The target is an IS116/IS110/IS902 family transposase from Bacteroidota, possibly just one domain of it: MKAQLIELKKRIALIDLQEKEIRGEIAILIKGDKTLVEKMKIVSSIPGIENLTAVTIIAETNGFELIKNKRQLVSYAGLDVREKTSGTSVKSKPRISKRGNRNLRKVMHFPALAAIRTDERFRDIFLRIVSRHGIKMKAIVAIQRKLLELTFILWKNNSYYNSEHEYQIIPFQEVSL

The starting design is a 65-residue minibinder with two helices: DDDDEYKEIMKEVDRMFDQVDDMLEAYRKNGDDSNYSKIKILAMMLKIYPKIKRLLKKQARKIKQ

A model of the two together, with the target as the first chain:
């Protein structure tokens, strides 16, 4: 009992140290790359996107090296909408494909919630979609797609987020069965 | 019993540490000069550590009861 508690506390302390070391190593890699420093600032300027989220997006996309357009990026994250056209099973509402980079898809959830909470523009979009469809998760996923598209747009344009700018984003679409 | 649960939790923790060790080895062996690949591995390790820490803290609270 007492020996077990000592072991648990030792392992927790080791993890805290290792987390600090890993965060430091990431910072060294970023600092050593002037382009990456600027790109981190650009991606992090988007409402709801914090430093670790920005790092994850950049790393999982390999700096968008093989991403040609916004549609491909959304599909790569598995956030594109797929329509089921076969009659072999009970028809269901259109859903995101969930194929592709699971790590990138998962990292977009909390940023979407934060953007809705802190930014009036994203909140208005969220409320509008919920008003039309009555499904909060559908609206959250739409915000995830918009945020991810913005990372690519701003990355390509080498520009910071401007709340007054009209960005070309894949529009929300209603999909019939 | 409590000792069996402790052992099962520590087995899970050890498995997760083994996963982290594999990632660290991949990081060290990355002869690719891509910083993105290195950062990806490190970021994945940072996602695992909080999960391990939660398990350990939960078990520590149970022992203190």
């Amino acid at each position: 009992m007492k020996a077990q508690l000592i072991e648990l506390k030792k392992r927790i302390a080791l993890i805290d140290l290792q987390e600090k070391e890993i965060r430091g190593e990431i910072a060294i890699l970023i600092k050593g790359d002037k382009t990456l420093v600027e790109k981190m600032k650009i991606v992090s300027s988007i409402p709801g996107i914090e430093n670790l989220t920005a790092v994850t997006i950049i790393a999982e996309t390999n700096g968008f090296e093989l991403i040609k357009n916004k549609r491909q990026l959304v599909s790569y994250a598995g956030l594109d909408v797929r329509e089921k056209t076969s009659g072999t099973s009970v028809k269901s509402k259109p859903r995101i494909s969930k194929r592709g980079n699971r790590n990138l898809r998962k990292v977009m959830h909390f940023p979407a919630l934060a953007a809705i909470r802190t930014d009036e523009r994203f909140r208005d979009i969220f409320l509008r979609i919920v008003s039309r469809h009555g499904i909060k998760m559908k609206a959250i996923v739409a915000i995830q797609r918009k945020l991810l598209e913005l990372t690519f747009i701003l990355w390509k344009n080498n520009s910071y987020y401007n709340s007054e700018h009209e960005y070309q984003i894949i529009p929300f679409q209603e999909v019939s069965l | 019993d409590d000792d069996d649960e402790y052992k099962e939790i520590m087995k899970e923790v050890d498995r997760m540490f083994d996963q982290v060790d594999d990632m660290l080895e991949a990081y060290r062996k990355n002869g690719d000069d891509s910083n993105y690949s290195k950062i990806k591995i490190l970021a994945m390790m940072l996602k695992i550590y909080p999960k391990i820490k939660r398990l350990l803290k939960k078990q520590a609270r149970k022992i203190k009861q």

The site is mostly helical. Along the target's N-terminal stretch, nonpolar L5, L8, I12, I15, I22, I26 and L29 alternate with charged residues such as R11, D16, E19 and R23, while V55, T56, A59 and E60 lie nearby. The binder meets this surface mainly with its second helix. Every structure and outcome here is computed, and nothing has been measured.

## Trial 1: position 60

The binder's A60 rests against the target's L8. How does A60→L affect predicted recognition of the target?

It looks essentially the same. Leucine also reaches the target's L5 and K9, but the extra contact brings no clear benefit, and the starting design remains the current lead.

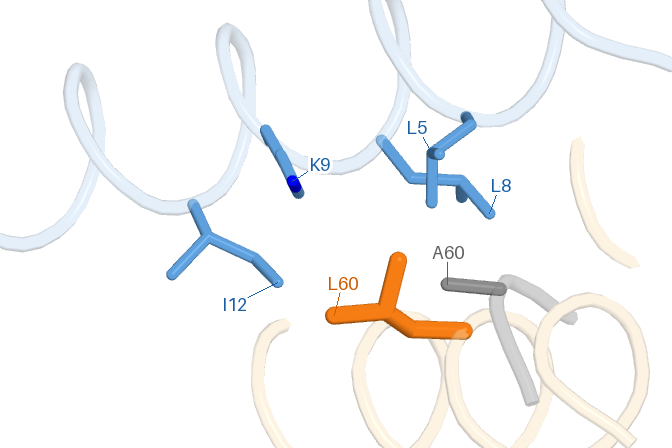
A60→L beside the target's L5, L8, K9 and I12, with the old side chain gray, the new one orange and target residues blue. Dashes in these pictures mark polar contacts in a single prediction; the text follows the consensus of the predictions, so the two can differ.

## Trial 2: position 46

The binder's L46 lies against the target's E19, I22 and R23. Does predicted binding go down after L46→K?

Yes, it goes down. Lysine keeps I22 and reaches the target's L52, but puts a positive charge near R23, and the binder's K40 loses its salt bridge to the target's E60. Charge repulsion and the loss of a nonpolar side chain are likely costs.

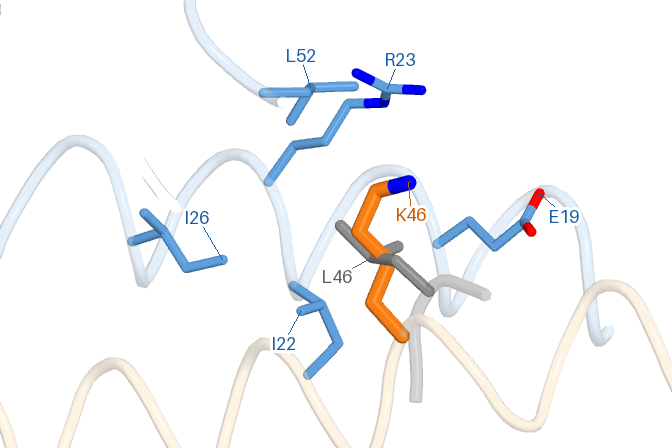
L46→K among the target's E19, I22, R23, I26 and L52.

## Trial 3: positions 27, 40, 60 and 63

The binder's Y27 hydrogen-bonds to the target's E25, K40 pairs with E60, A60 touches L8, and I63 meets M1 and Q4. If we make Y27→W, K40→P, A60→V and I63→L, do we lose predicted affinity?

Yes, it falls. W27 has no lasting target contact and P40 cannot form the salt bridge, while V60 adds the target's L5 and L63 keeps the same partners. Proline may also strain the helix, though no substitution can be singled out.

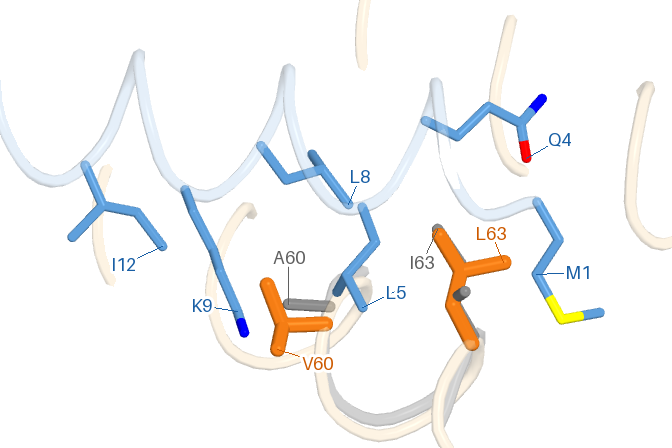
I63→L and A60→V near the target's M1, Q4, L5, L8, K9 and I12.

## Trial 4: position 47

The binder's K47 only grazes the target's T56 and N103. Might K47→R be expected to bind more poorly?

No, it should bind better, and this variant becomes the current lead. Arginine settles against N103, perhaps helped by its longer reach and broad, flat tip. The gain comes even though the binder's K40 loses its salt bridge to the target's E60.

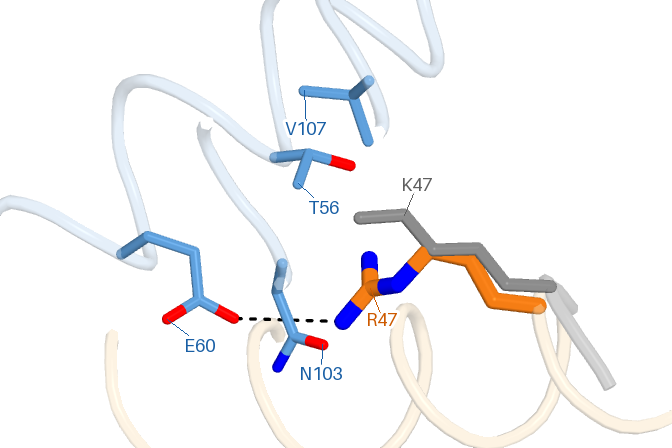
K47→R with the target's T56, E60, N103 and V107.

## Trial 5: positions 14, 43, 52 and 56

The binder's D14 pairs with the target's R11, A43 skims I26 and T56, I52 touches I15, and L56 covers L8, R11 and I12. With D14→N, A43→L, I52→T and L56→Y, is predicted binding better, worse or tied?

Better, and all four join R47 in the current lead. L43 sits firmly against the target's I26 and T56, Y56 extends to I15, and T52 keeps I15. N14 gives up the salt bridge, and the first helix loses contact with L8.

The binder's N35, Y36 and K40 gain hydrogen bonds to the target's D33, K39 and N62 respectively, and R47 pairs with E60 in this model. Fuller coverage of nonpolar surface plausibly explains the gain, but the credit belongs to the group.

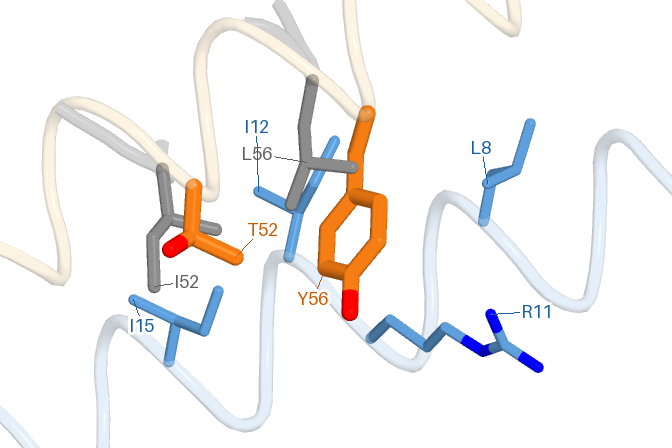
L56→Y and I52→T beside the target's L8, R11, I12 and I15.

## Trial 6: positions 43, 50, 56 and 60

The binder's L43 meets the target's I26 and T56, and Y56 spans L8, R11, I12 and I15. P50 brushes the target's E19, and A60 now only brushes L5 and L8. What do L43→I, P50→L, Y56→W and A60→L do to predicted recognition?

It suffers. L50 and L60 make more contact and W56 keeps tyrosine's partners, but I43 trades the target's I26 for V55. The R47 salt bridge and K40 hydrogen bond also vanish, so the added bulk may seat the helix less well.

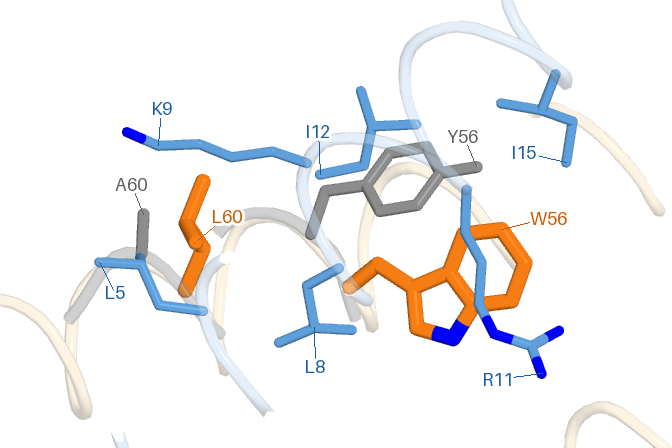
Y56→W and A60→L near the target's L5, L8, K9, R11, I12 and I15, with the old binder laid onto the new pose.

## Trial 7: position 3

The binder's D3 has no lasting target contact in the current lead. Does D3→M lower predicted binding?

Yes, it does. Methionine finds no partner either. Elsewhere the binder's L43 gains the target's V55 and I63 loses L5, but these shifts do not clearly explain the drop.

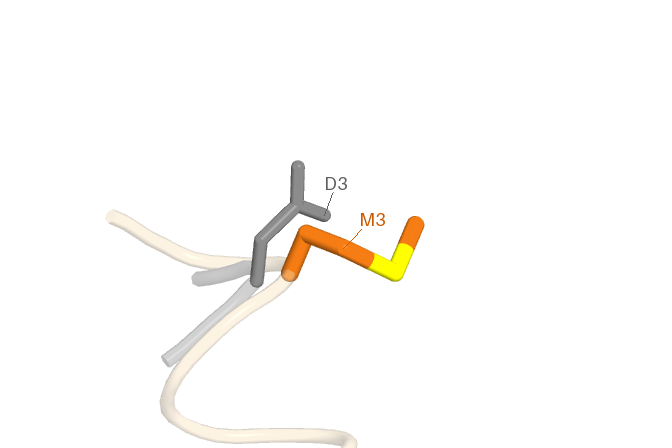
D3→M, with no target residue close enough to draw.

## Trial 8: position 38

The binder's K38 leans on the target's L29. Does K38→R cost predicted affinity?

No, affinity is about level, and the current lead keeps lysine. Arginine touches the same leucine, probably because either side chain offers a suitable nonpolar stem.

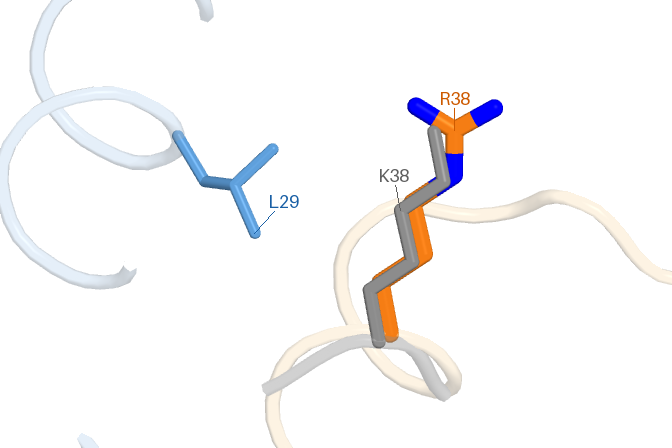
K38→R beside the target's L29.

## Trial 9: position 2

The binder's D2 makes no persistent contact with the target. Should we expect poorer binding from D2→L?

No, binding should be similar. Leucine also stays off the target, so it presumably has little to contribute, and D2 is retained.

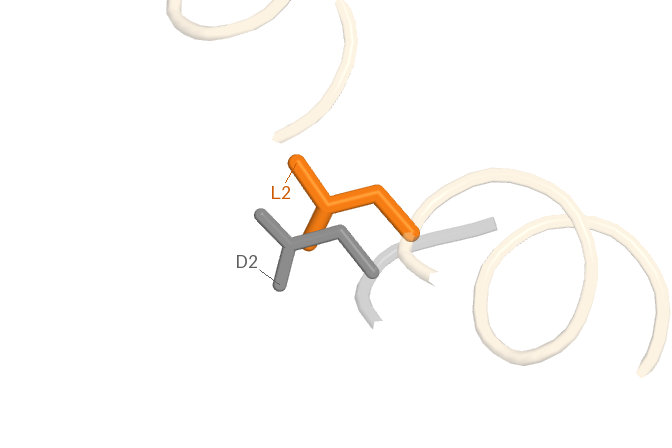
D2→L, with no target residue near enough to show.

## Trial 10: positions 35, 36, 49 and 56

The binder's N35 hydrogen-bonds to the target's D33, and Y36 to K39 while nestling among L36, I58, N62 and G63. Y49 covers the target's I15, Q18 and E19, and Y56 spans L8 to I15. Are N35→V, Y36→W, Y49→A and Y56→F together predicted to be better, worse or a tie?

Worse. W36 and F56 keep their packing partners, but both hydrogen bonds disappear and A49 reaches only E19. Lost polar contacts and lost coverage could each contribute.

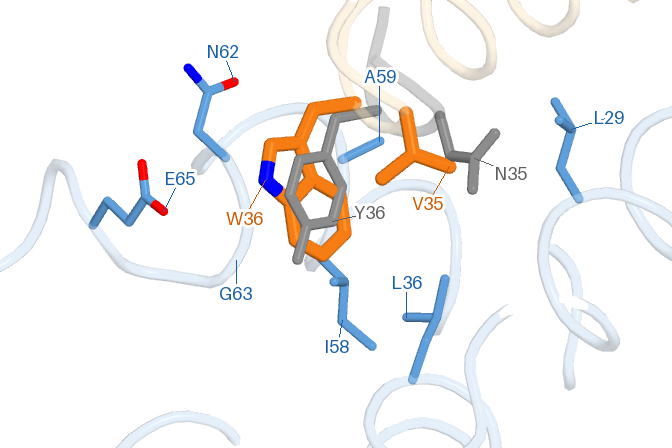
Y36→W and N35→V near the target's L29, L36, I58, A59, N62, G63 and E65.

## Trial 11: positions 12, 42, 47 and 60

The binder's E12 grazes the target's R102, L42 meets I22, E25 and I26, R47 engages E60 and N103, and A60 brushes L5 and L8. How does predicted recognition respond to E12→N, L42→H, R47→L and A60→V?

It suffers badly. N12 and L47 have no stable target contact, while V60 makes firmer contact. H42 keeps its neighbours but brings a polar ring against isoleucines. That mismatch and the missing salt bridge are plausible causes.

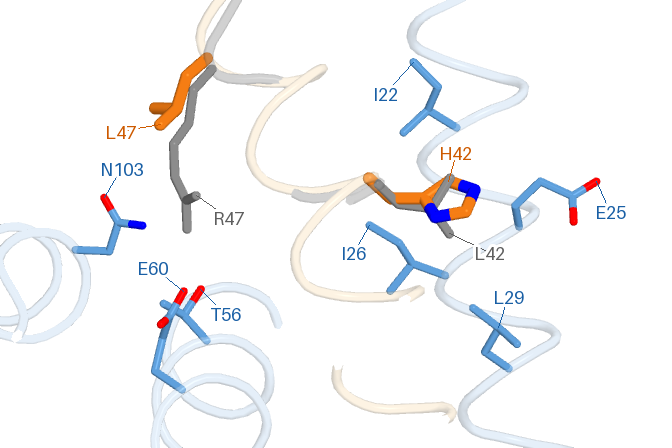
L42→H and R47→L with the target's I22, E25, I26, L29, T56, E60 and N103.

## Trial 12: position 64

The binder's K64 touches the target's L5. Is predicted binding reduced by K64→R?

No, it stays about level. Arginine does not hold on to L5, which suggests this contact matters little. The current lead is unchanged.

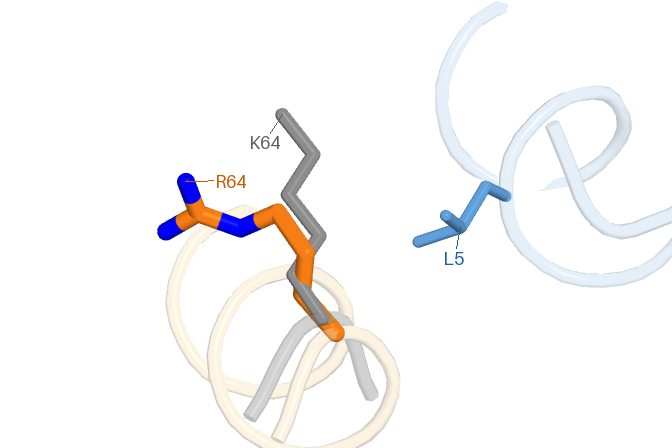
K64→R near the target's L5.

## Trial 13: positions 40, 47, 56 and 64

The binder's K40 meets the target's A59, E60 and N62, R47 engages E60 and N103, Y56 spans L8 to I15, and K64 touches L5. If we make K40→Y, R47→N, Y56→W and K64→L, does predicted affinity fall?

Yes, steeply. W56 and L64 keep their partners and N47 hydrogen-bonds to N103, but the E60 salt bridge and N62 hydrogen bond are gone. Removing both positive side chains beside the target's acidic E60 may be much of the cost.

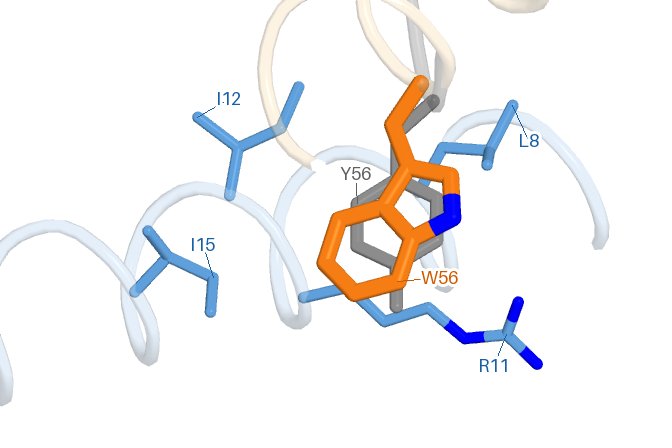
Y56→W against the target's L8, R11, I12 and I15.

## Trial 14: positions 39, 53, 59 and 63

The binder's I39 contacts the target's L29, V55 and A59, and K53 crosses I12 and I15 to pair with D16 and E19. Q59 touches the target's L8, and I63 meets M1, Q4 and L5. Might I39→V, K53→A, Q59→H and I63→A be expected to weaken binding?

Yes, much poorer binding is expected. H59 keeps L8, but V39 loses V55, A53 retains only I15, and A63 hardly reaches the target. The shorter side chains probably give up too much packing and charge pairing together.

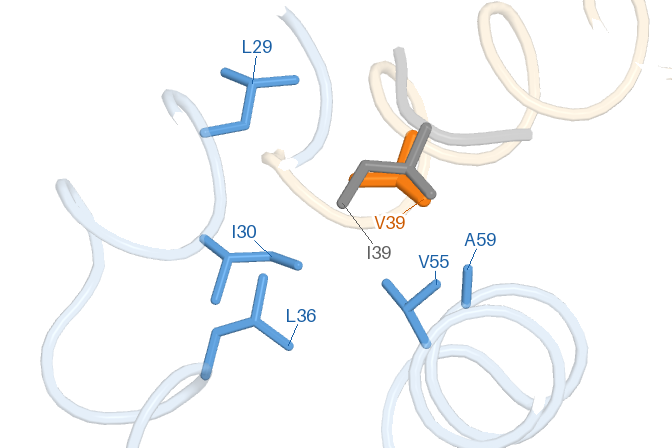
I39→V among the target's L29, I30, L36, V55 and A59.

## Trial 15: positions 39, 47, 49 and 53

The binder's I39 sits among the target's L29, V55 and A59, R47 pairs with E60, Y49 covers I15, Q18 and E19, and K53 pairs with D16 and E19. Do I39→D, R47→F, Y49→A and K53→L leave predicted binding better, worse or tied?

Far worse. The variant cannot be placed reliably on the target, so its contacts are unknown. A charge at a nonpolar spot, the removal of salt-bridging groups and a lost ring could all play a part.

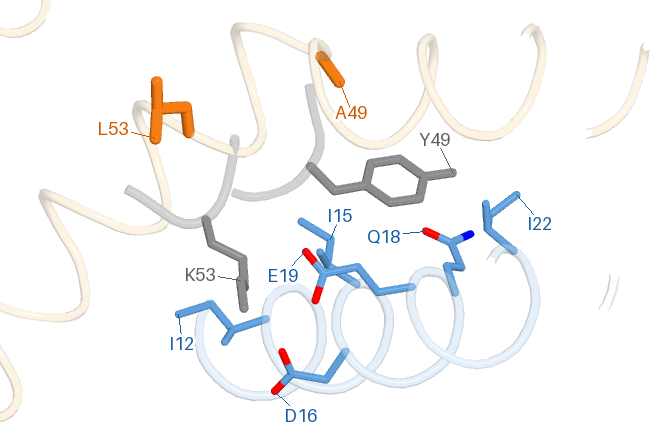
K53→L and Y49→A near the target's I12, I15, D16, Q18, E19 and I22, with the variant laid onto the earlier design's pose.

## Trial 16: position 43

The binder's L43 fits against the target's I26 and T56. What does L43→F mean for predicted recognition?

Recognition suffers, although phenylalanine keeps those partners and adds the target's L52 and V55. The rigid ring may suit this space less well than leucine, since the contacts alone do not explain the loss.

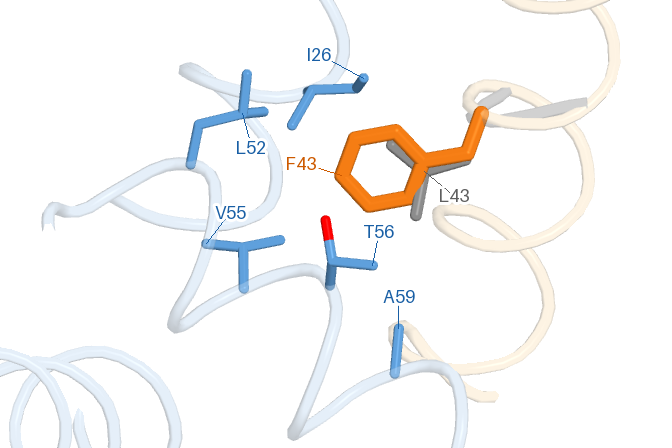
L43→F among the target's I26, L52, V55, T56 and A59.

## Trial 17: position 60

The binder's A60 lightly touches the target's L5 and L8. Does predicted binding drop with A60→Q?

No, it stays about level, and alanine is kept. Glutamine contacts both leucines more fully, but as with A60→L, extra reach here seems to earn little.

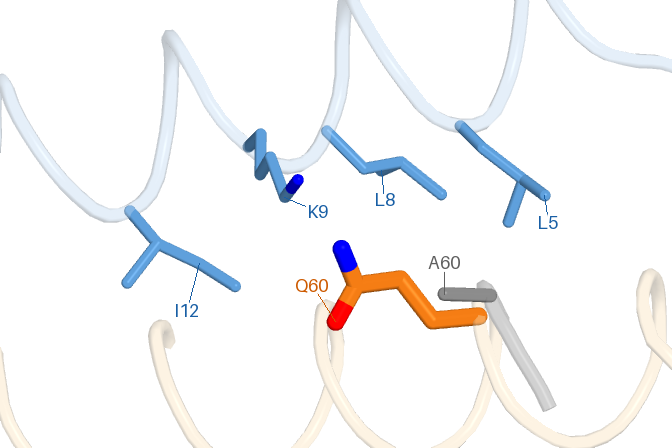
A60→Q beside the target's L5, L8, K9 and I12.

## Trial 18: position 49

The binder's Y49 lies across the target's I15, Q18 and E19. Do we lose predicted affinity with Y49→H?

Yes, it falls. Histidine keeps I15 and Q18 but loses E19. The smaller, more polar ring probably covers this patch less well, which also fits the losses in the variants carrying A49.

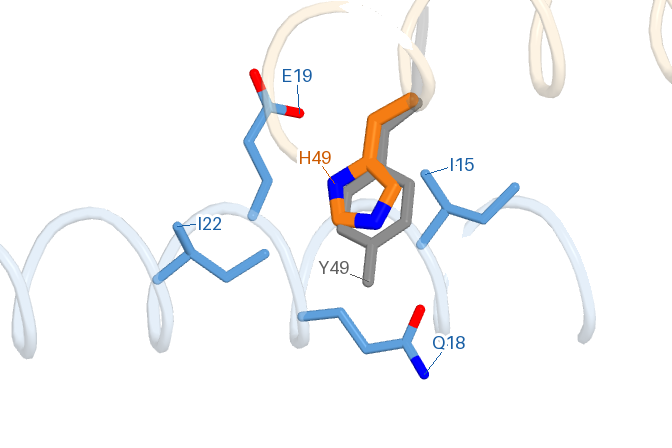
Y49→H near the target's I15, Q18, E19 and I22.

## What the predictions favor

The best design comes from trial 5 and carries D14→N, A43→L, K47→R, I52→T and L56→Y. It is predicted to bind far better than the start, with a confidently modelled interface.

Its sequence is: DDDDEYKEIMKEVNRMFDQVDDMLEAYRKNGDDSNYSKIKILLMMLRIYPKTKRLYKKQARKIKQ

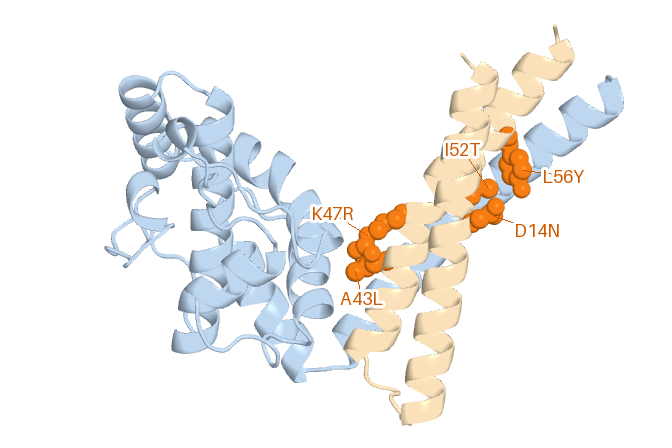
The whole final complex, with the target pale blue, the binder pale orange and side chains that differ from the start as orange spheres.

The predictions favor a second helix that matches the target's alternating nonpolar and charged patches. The binder's I39, L42, L43 and L46 form an aliphatic cluster against the target's I22, I26, L29 and V55. Tyrosines at binder positions 36, 49 and 56 cover broader surfaces, and I63 meets the target's N terminus.

Long positive side chains suit the acidic patches, with the binder's K40 and R47 by the target's E60, and K53 by D16 and E19. Arginine at 47 is the only gain traced to a single substitution. Support for positions 36, 39, 40, 42, 53, 56 and 63 comes from contacts and grouped changes, so it is less certain.

The models argue against lysine at binder position 46, phenylalanine at 43, histidine at 49 and, for unclear reasons, methionine at 3. Positions 2, 38, 60 and 64 tolerate the single substitutions tried without benefiting, and touching more of the target does not by itself improve predicted binding.